The target is a DNA-binding protein from Endozoicomonas, possibly a single domain of it, and the binder is a 121-residue nanobody.

Target sequence: MVSQTIELANEPGALLYRQIKAGFCLQGLTFKDGCEMAGIHRENARKALFGLWNGPKAEEARARLYIAAGFVVEGA

Starting nanobody: QVQLVESGGGLVQAGGSLRLSCAASGFTISNDIAAWYRQAPGKEREWVAAISSDGSSTRYADSVKGRFTISRDNAKNTVYLQMNSLKPEDTAVYYCNVIYSGDDGDDIDYWGQGTQVTVSA

Structure prediction before any mutation:
Amino acid sequence: MVSQTIELANEPGALLYRQIKAGFCLQGLTFKDGCEMAGIHRENARKALFGLWNGPKAEEARARLYIAAGFVVEGA
Amino acid sequence: QVQLVESGGGLVQAGGSLRLSCAASGFTISNDIAAWYRQAPGKEREWVAAISSDGSSTRYADSVKGRFTISRDNAKNTVYLQMNSLKPEDTAVYYCNVIYSGDDGDDIDYWGQGTQVTVSA
Repeated sequence: MVSQTIELANEPGALLYRQIKAGFCLQGLTFKDGCEMAGIHRENARKALFGLWNGPKAEEARARLYIAAGFVVEGA
Repeated sequence: QVQLVESGGGLVQAGGSLRLSCAASGFTISNDIAAWYRQAPGKEREWVAAISSDGSSTRYADSVKGRFTISRDNAKNTVYLQMNSLKPEDTAVYYCNVIYSGDDGDDIDYWGQGTQVTVSA
């Protein structure tokens, strides 16, 4: 049985954006490719990661981007 | 040629104000997130503020909230940082950053060369 808990290592902001972009880069993905993998429009992804878009949908978007970027918190 | 040029830095007494400008040339910034960073001597570059492409949303580092205001004028292809109630710890080189959405699918960071802000006690 696998329990999955997603905790972002960084608060929304410039550092989170760069963490996610770096995660895509390590996989050989462009930022656009990573956003497509997460199912998030590129501009909304940037706004969510920078904390310029907030609320429950933005939280979901950040979580999806975190997973798509290859970051796994707890249970790794 | 793509270029970001910061201006408006200088020497100011604590409690004073400065307004920084970042003028872009060779590309249009209206679709891109812009940000300001700063780097004090012997320290790592740190993020200060960010603004959405249409200017409708902003975010600030805690150390500058209530004192600094980021804005943009897309018609002038320029980003601003209004700095009020300046403190000696605000002394740094301030850098403009634009996250350009490349047609090849990657985001491209453009950086200016920086403008010095010095706040004397």

The target site spans helices and loops, mixing basic residues (Arg18, Lys21, Lys32, Arg42, Arg46, Lys47) with aromatic and nonpolar ones (Ala14, Tyr17, Phe31, Phe50, Leu52). Numbering is sequential along each chain and follows no antibody scheme.

All structures and effects on binding here are computed, not measured. Each variant is built from, and compared with, the best design so far, called the reference.

## Variant 1: S101D and I108R

In the binder's CDR3 loop, Ser101 hydrogen-bonds to target Arg46, while Ile108 has no lasting contact. Would a variant with S101D and I108R be predicted to lose grip?

Result: Yes, its predicted grip loosens sharply. No reliable bound pose emerges, so contacts cannot show which replacement is responsible.

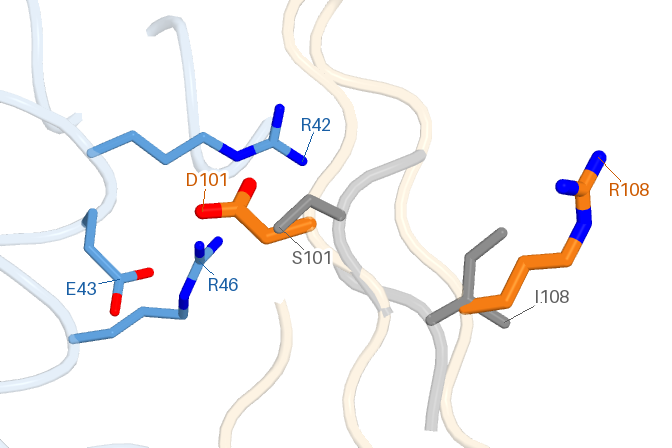
S101D and I108R with target Arg42, Glu43 and Arg46 (old side chains gray, new ones orange, target residues blue). Throughout, dashed lines are the polar contacts of just the one model drawn; the description keeps to bonds found in a majority of the models.

## Variant 2: G102S and D107G

Binder Gly102 makes a backbone hydrogen bond to target Arg42. Binder Asp107 forms salt bridges with target Arg42 and Arg46, hydrogen-bonds to Tyr17 and, through its backbone, Lys21, and rests against Lys21 and Phe31. Do G102S and D107G push predicted affinity up or down?

Result: Far down. The binder cannot be placed with confidence, plausibly because glycine removes the charge that pairs with both arginines, though G102S may contribute.

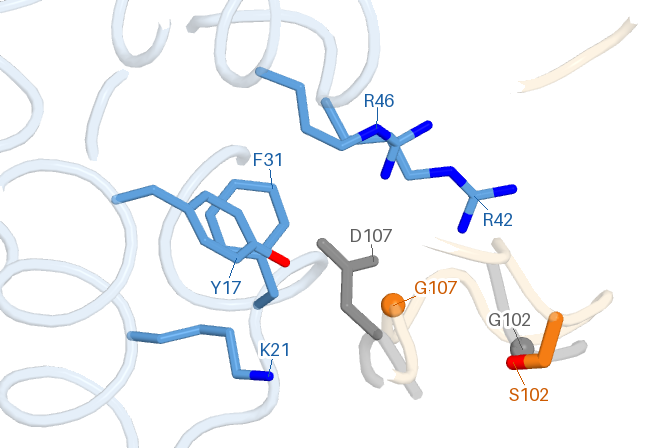
D107G and G102S with target Tyr17, Arg42 and Arg46.

## Variant 3: S101K and D107H

Binder Ser101 and Asp107 both engage target Arg46. What is the expected effect of S101K and D107H?

Result: They are expected to diminish binding greatly, and the pose is uncertain. Removing an acid and adding a lysine probably suits this positive patch poorly.

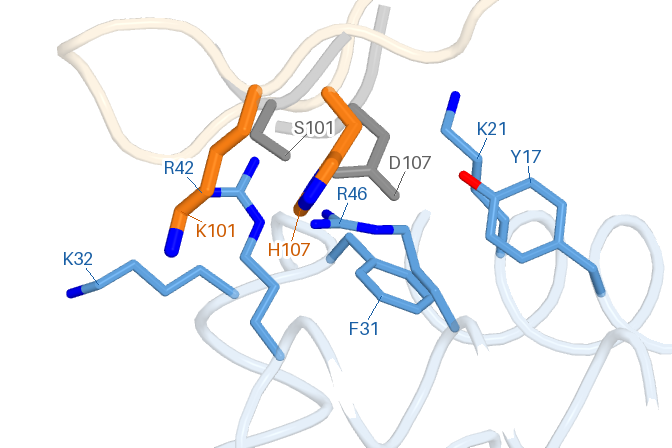
D107H and S101K with target Lys32, Arg42 and Arg46.

## Variant 4: G105Y and D109V

The backbone of binder Gly105 hydrogen-bonds to target Thr30 and Arg42, and to the backbones of Phe31 and Lys32. Binder Asp109 forms a salt bridge with target Arg18. Should we expect G105Y and D109V to leave binding intact or change it?

Result: Predicted binding changes, much for the worse, with no dependable pose. Tyrosine may crowd the close backbone pairing, and valine cannot keep the salt bridge.

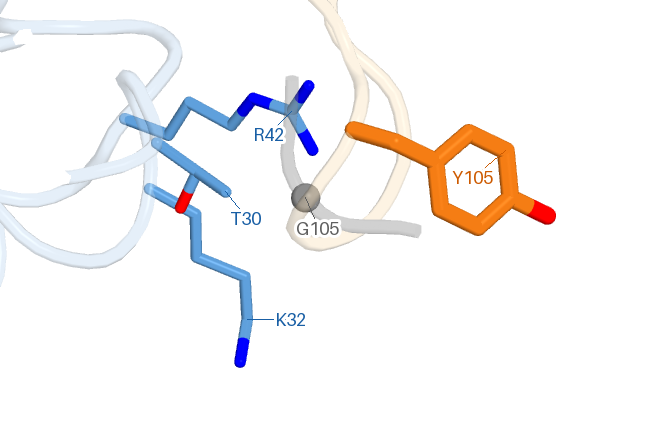
G105Y with target Thr30, Lys32 and Arg42.

## Variant 5: G105D and D109E

Binder Gly105 lies along the target's backbone, and binder Asp109 pairs with target Arg18. Are G105D and D109E predicted to be favourable?

Result: No, strongly unfavourable, and no convincing complex appears. Extra negative charge does not suffice on this basic surface: the loop may need glycine's compactness, aspartate's shorter reach, or both.

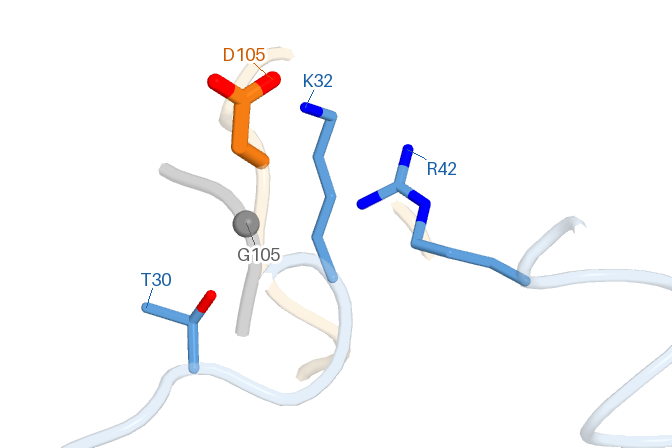
G105D with target Thr30, Lys32 and Arg42.

## Variant 6: S57R and D107N

In CDR2, binder Ser57 rests on target Leu52 and hydrogen-bonds to its backbone. Binder Asp107 bridges target Arg42 and Arg46. Do S57R and D107N damage modelled binding?

Result: They do; it suffers badly, and the pose is unresolved. Asparagine keeps aspartate's size, suggesting that the charge matters, although the bulky binder Arg57 could also interfere.

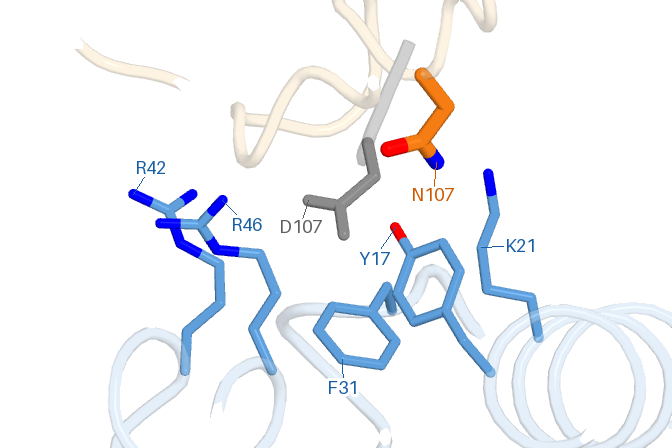
D107N with target Tyr17, Arg42 and Arg46.

## Variant 7: S53R and G105Y

In CDR2, binder Ser53 hydrogen-bonds to target Glu43. Binder Gly105 pairs with the backbone of target Phe31 and Lys32. With S53R and G105Y, would the binder be expected to lose grip?

Result: Yes, its predicted grip loosens greatly, leaving no trustworthy pose. Tyrosine may disturb the backbone pairing, and the new arginine may be repelled by target Arg46 and Lys47.

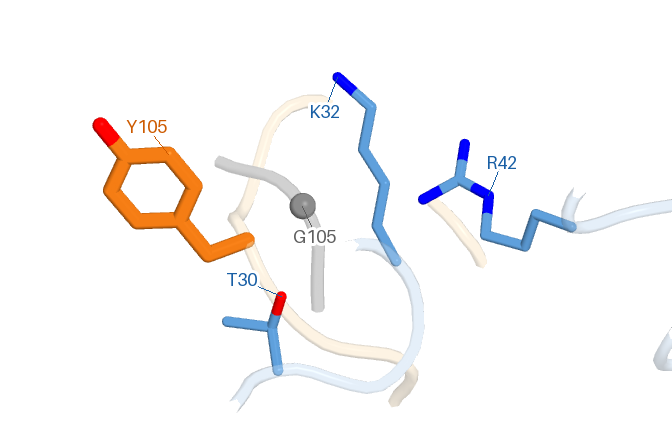
G105Y with target Thr30, Lys32 and Arg42.

## Variant 8: T58G and S101A

Binder Thr58, in CDR2, grazes target Leu52, and binder Ser101 hydrogen-bonds to target Arg46. Do T58G and S101A move predicted affinity up or down?

Result: Up, and both replacements enter the reference. Binder Gly58 still grazes target Leu52, while binder Ala101 only brushes target Arg42 and Arg46. Binder Asp107 gains packing against target Tyr17. The serine's hydrogen bond seems dispensable and CDR3 may settle better, but neither replacement can be credited alone.

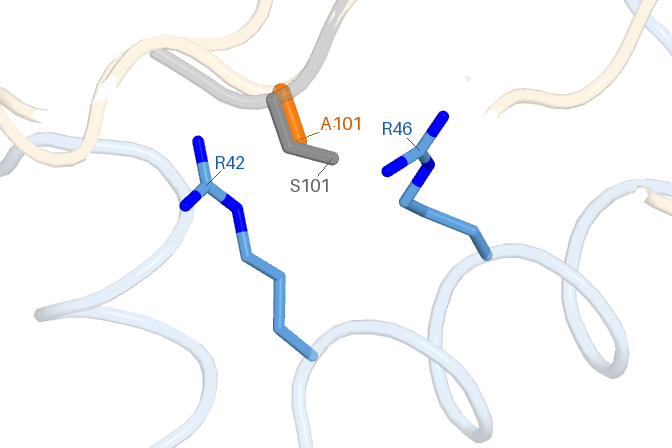
S101A with target Arg42 and Arg46.

## Variant 9: D107Q and D109W

Binder Asp107 pairs with target Arg42 and Arg46, and binder Asp109 with target Arg18. What effect is expected from D107Q and D109W?

Result: Binding is expected to fall steeply. No pose is well supported, probably because neither of these larger, neutral side chains can form salt bridges.

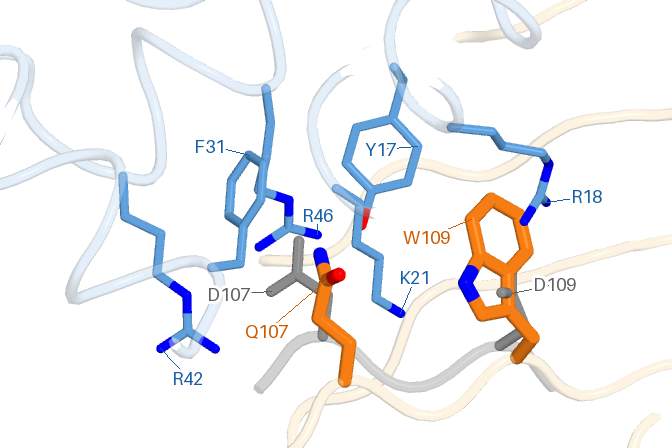
D107Q and D109W with target Arg18, Arg42 and Arg46.

## Variant 10: D107N and D109E

Binder Asp107 and Asp109 hold those same target arginines. Should D107N and D109E leave predicted binding intact or change it?

Result: They change it, much for the worse, and the binder's placement is doubtful. Both replacements look conservative, but the site may require charge at binder position 107, a short side chain at 109, or both.

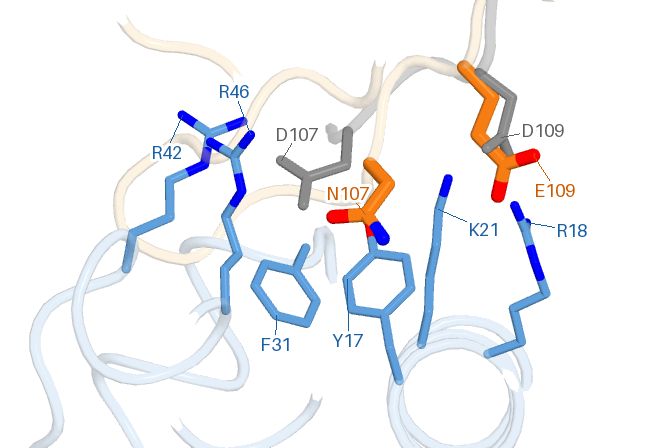
D107N and D109E with target Arg18, Arg42 and Arg46.

## Variant 11: D32E and R59G

Binder Asp32, in CDR1, lightly contacts target Arg46. Binder Arg59, in CDR2, lies against target Pro12 and Gly51 and hydrogen-bonds to the proline's backbone. Are D32E and R59G favourable for predicted binding?

Result: No, unfavourable. Binder Glu32 gains a salt bridge with target Arg46, but binder Gly59 merely skims target Leu52. The lost contacts probably outweigh the new charge pair.

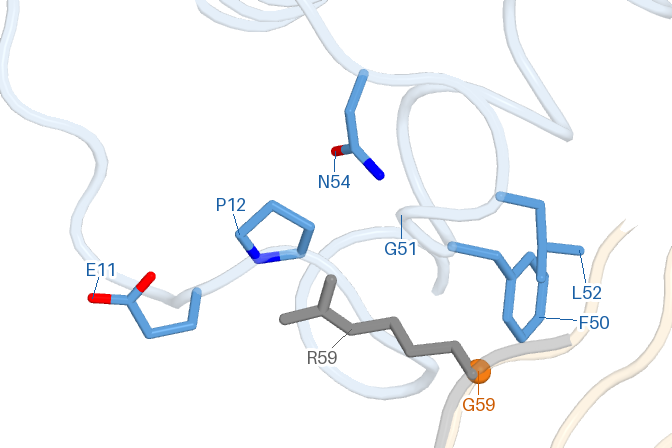
R59G with target Pro12, Gly51 and Leu52.

## Variant 12: S53E and R59H

Binder Ser53 hydrogen-bonds to target Glu43, and binder Arg59 contacts target Pro12 and Gly51. Do S53E and R59H damage modelled binding?

Result: They do not; it improves, and this variant becomes the reference. Binder Glu53 forms salt bridges with target Arg46 and Lys47. Binder His59 keeps the hydrogen bond to target Pro12 and the packing on Gly51. Matching the target's charge while preserving these loop contacts may explain the pair's gain.

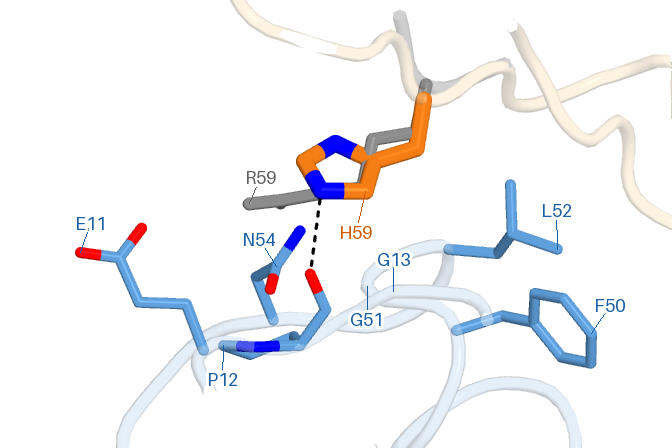
R59H with target Pro12, Gly13 and Gly51.

## Variant 13: A50T and Y100R

Binder Ala50, in CDR2, sits against target Phe50, and binder Tyr100, in CDR3, just reaches target Arg46. What should we expect from A50T and Y100R?

Result: They are expected to weaken binding greatly. Both new residues keep similar contacts, but binder Asn31 loses the backbone hydrogen bond it makes to target Arg46 in the reference. Contacts explain little of so large a drop; crowding or charge repulsion is possible.

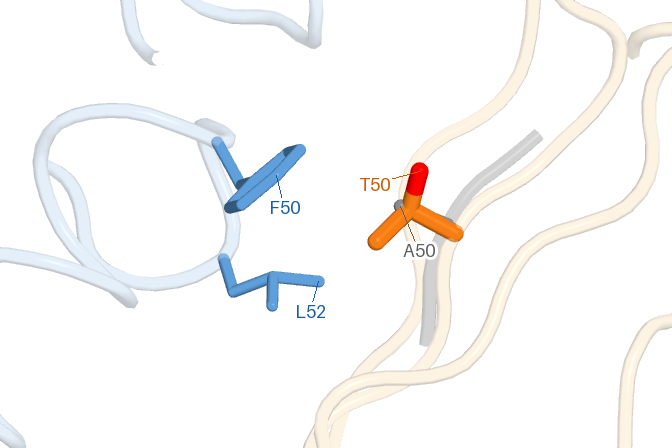
A50T with target Phe50 and Leu52.

## Variant 14: G58A and A101G

Binder Gly58 has only glancing contact with target Leu52, as does binder Ala101 with target Arg42 and Arg46. Should we expect G58A and A101G to preserve binding or change it?

Result: Predicted binding stays about the same, and the reference is kept. The light contacts persist. Target Arg46 loses its bonds to binder Asn31 and Glu53, perhaps offset by new packing of binder Ile33 against target Lys47.

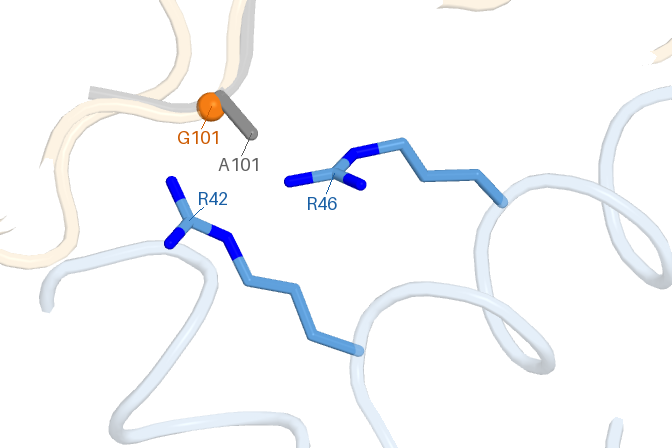
A101G with target Arg42 and Arg46.

## Variant 15: I33V and N97T

Binder Ile33, in CDR1, nestles against target Arg46, Phe50 and Leu52. Binder Asn97, in CDR3, grazes target Arg18. Are I33V and N97T predicted to be favourable?

Result: No, highly unfavourable, with no credible pose. Shortening the isoleucine may weaken nonpolar packing, though the branched threonine could also disturb the base of CDR3.

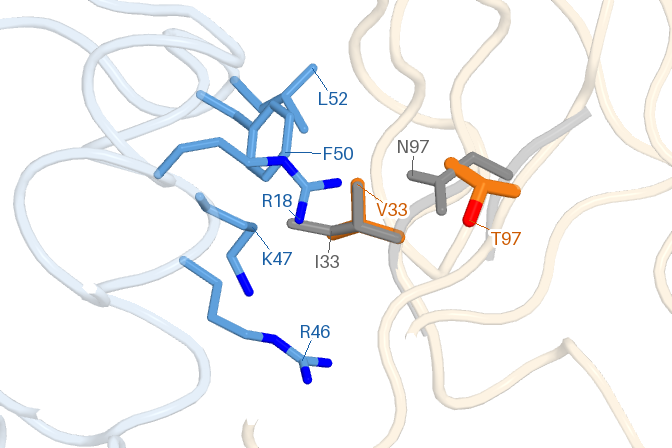
I33V and N97T with target Arg18, Arg46, Phe50 and Leu52.

## Variant 16: I33T and Y100N

Binder Ile33 covers target Arg46, Phe50 and Leu52, while binder Tyr100 brushes that arginine. Do I33T and Y100N harm predicted binding?

Result: They do; it suffers. Binder Thr33 packs only against target Phe50, binder Asn100 has no persistent contact, and binder Asn31 loses its bond to target Arg46. Binder Tyr37 gains contact with target Ala14, which apparently does not compensate.

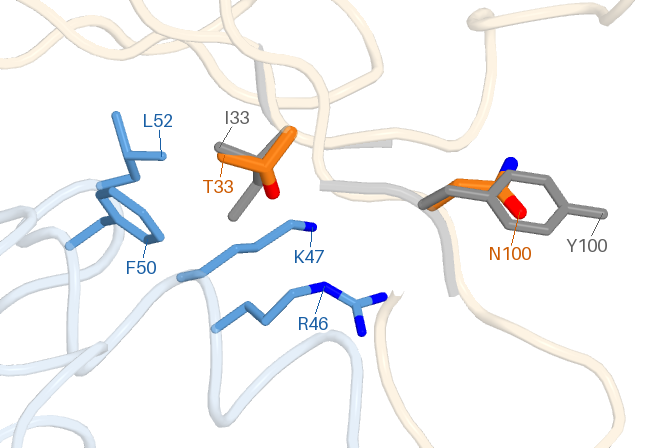
I33T and Y100N with target Arg46, Phe50 and Leu52.

## The best design and what the target favours

Variant 12 is the best overall, carrying S53E, T58G, R59H and S101A. It is predicted to bind far better than the starting nanobody, with moderate confidence in the modelled interface.

Final sequence: QVQLVESGGGLVQAGGSLRLSCAASGFTISNDIAAWYRQAPGKEREWVAAISEDGSSGHYADSVKGRFTISRDNAKNTVYLQMNSLKPEDTAVYYCNVIYAGDDGDDIDYWGQGTQVTVSA

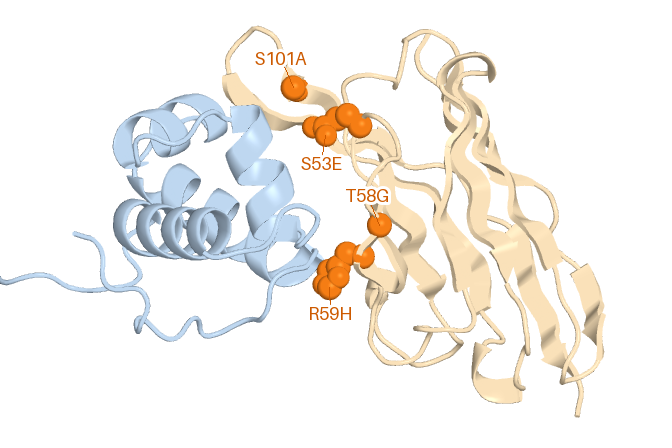
The final complex, with the target pale blue, the binder pale orange and side chains that differ from the start as orange spheres.

The predictions favour an acidic CDR3, with binder Asp107 facing target Arg42 and Arg46, binder Asp109 facing target Arg18, and binder Gly105 allowing close backbone pairing with target Phe31 and Lys32. Every variant altering one of these binder residues fares far worse, although paired replacements leave individual roles inferred.

Around target Phe50 and Leu52, they favour a full-sized nonpolar Ile33 and a small Ala50 on the binder. They also favour glutamate at binder position 53, a side chain at 59 that can hydrogen-bond to target Pro12, such as histidine, and glycine or alanine at 58 and 101. They argue against adding positive charge near the target's arginines, neutralising or lengthening the key aspartates, enlarging binder Gly105, or trimming binder Ile33.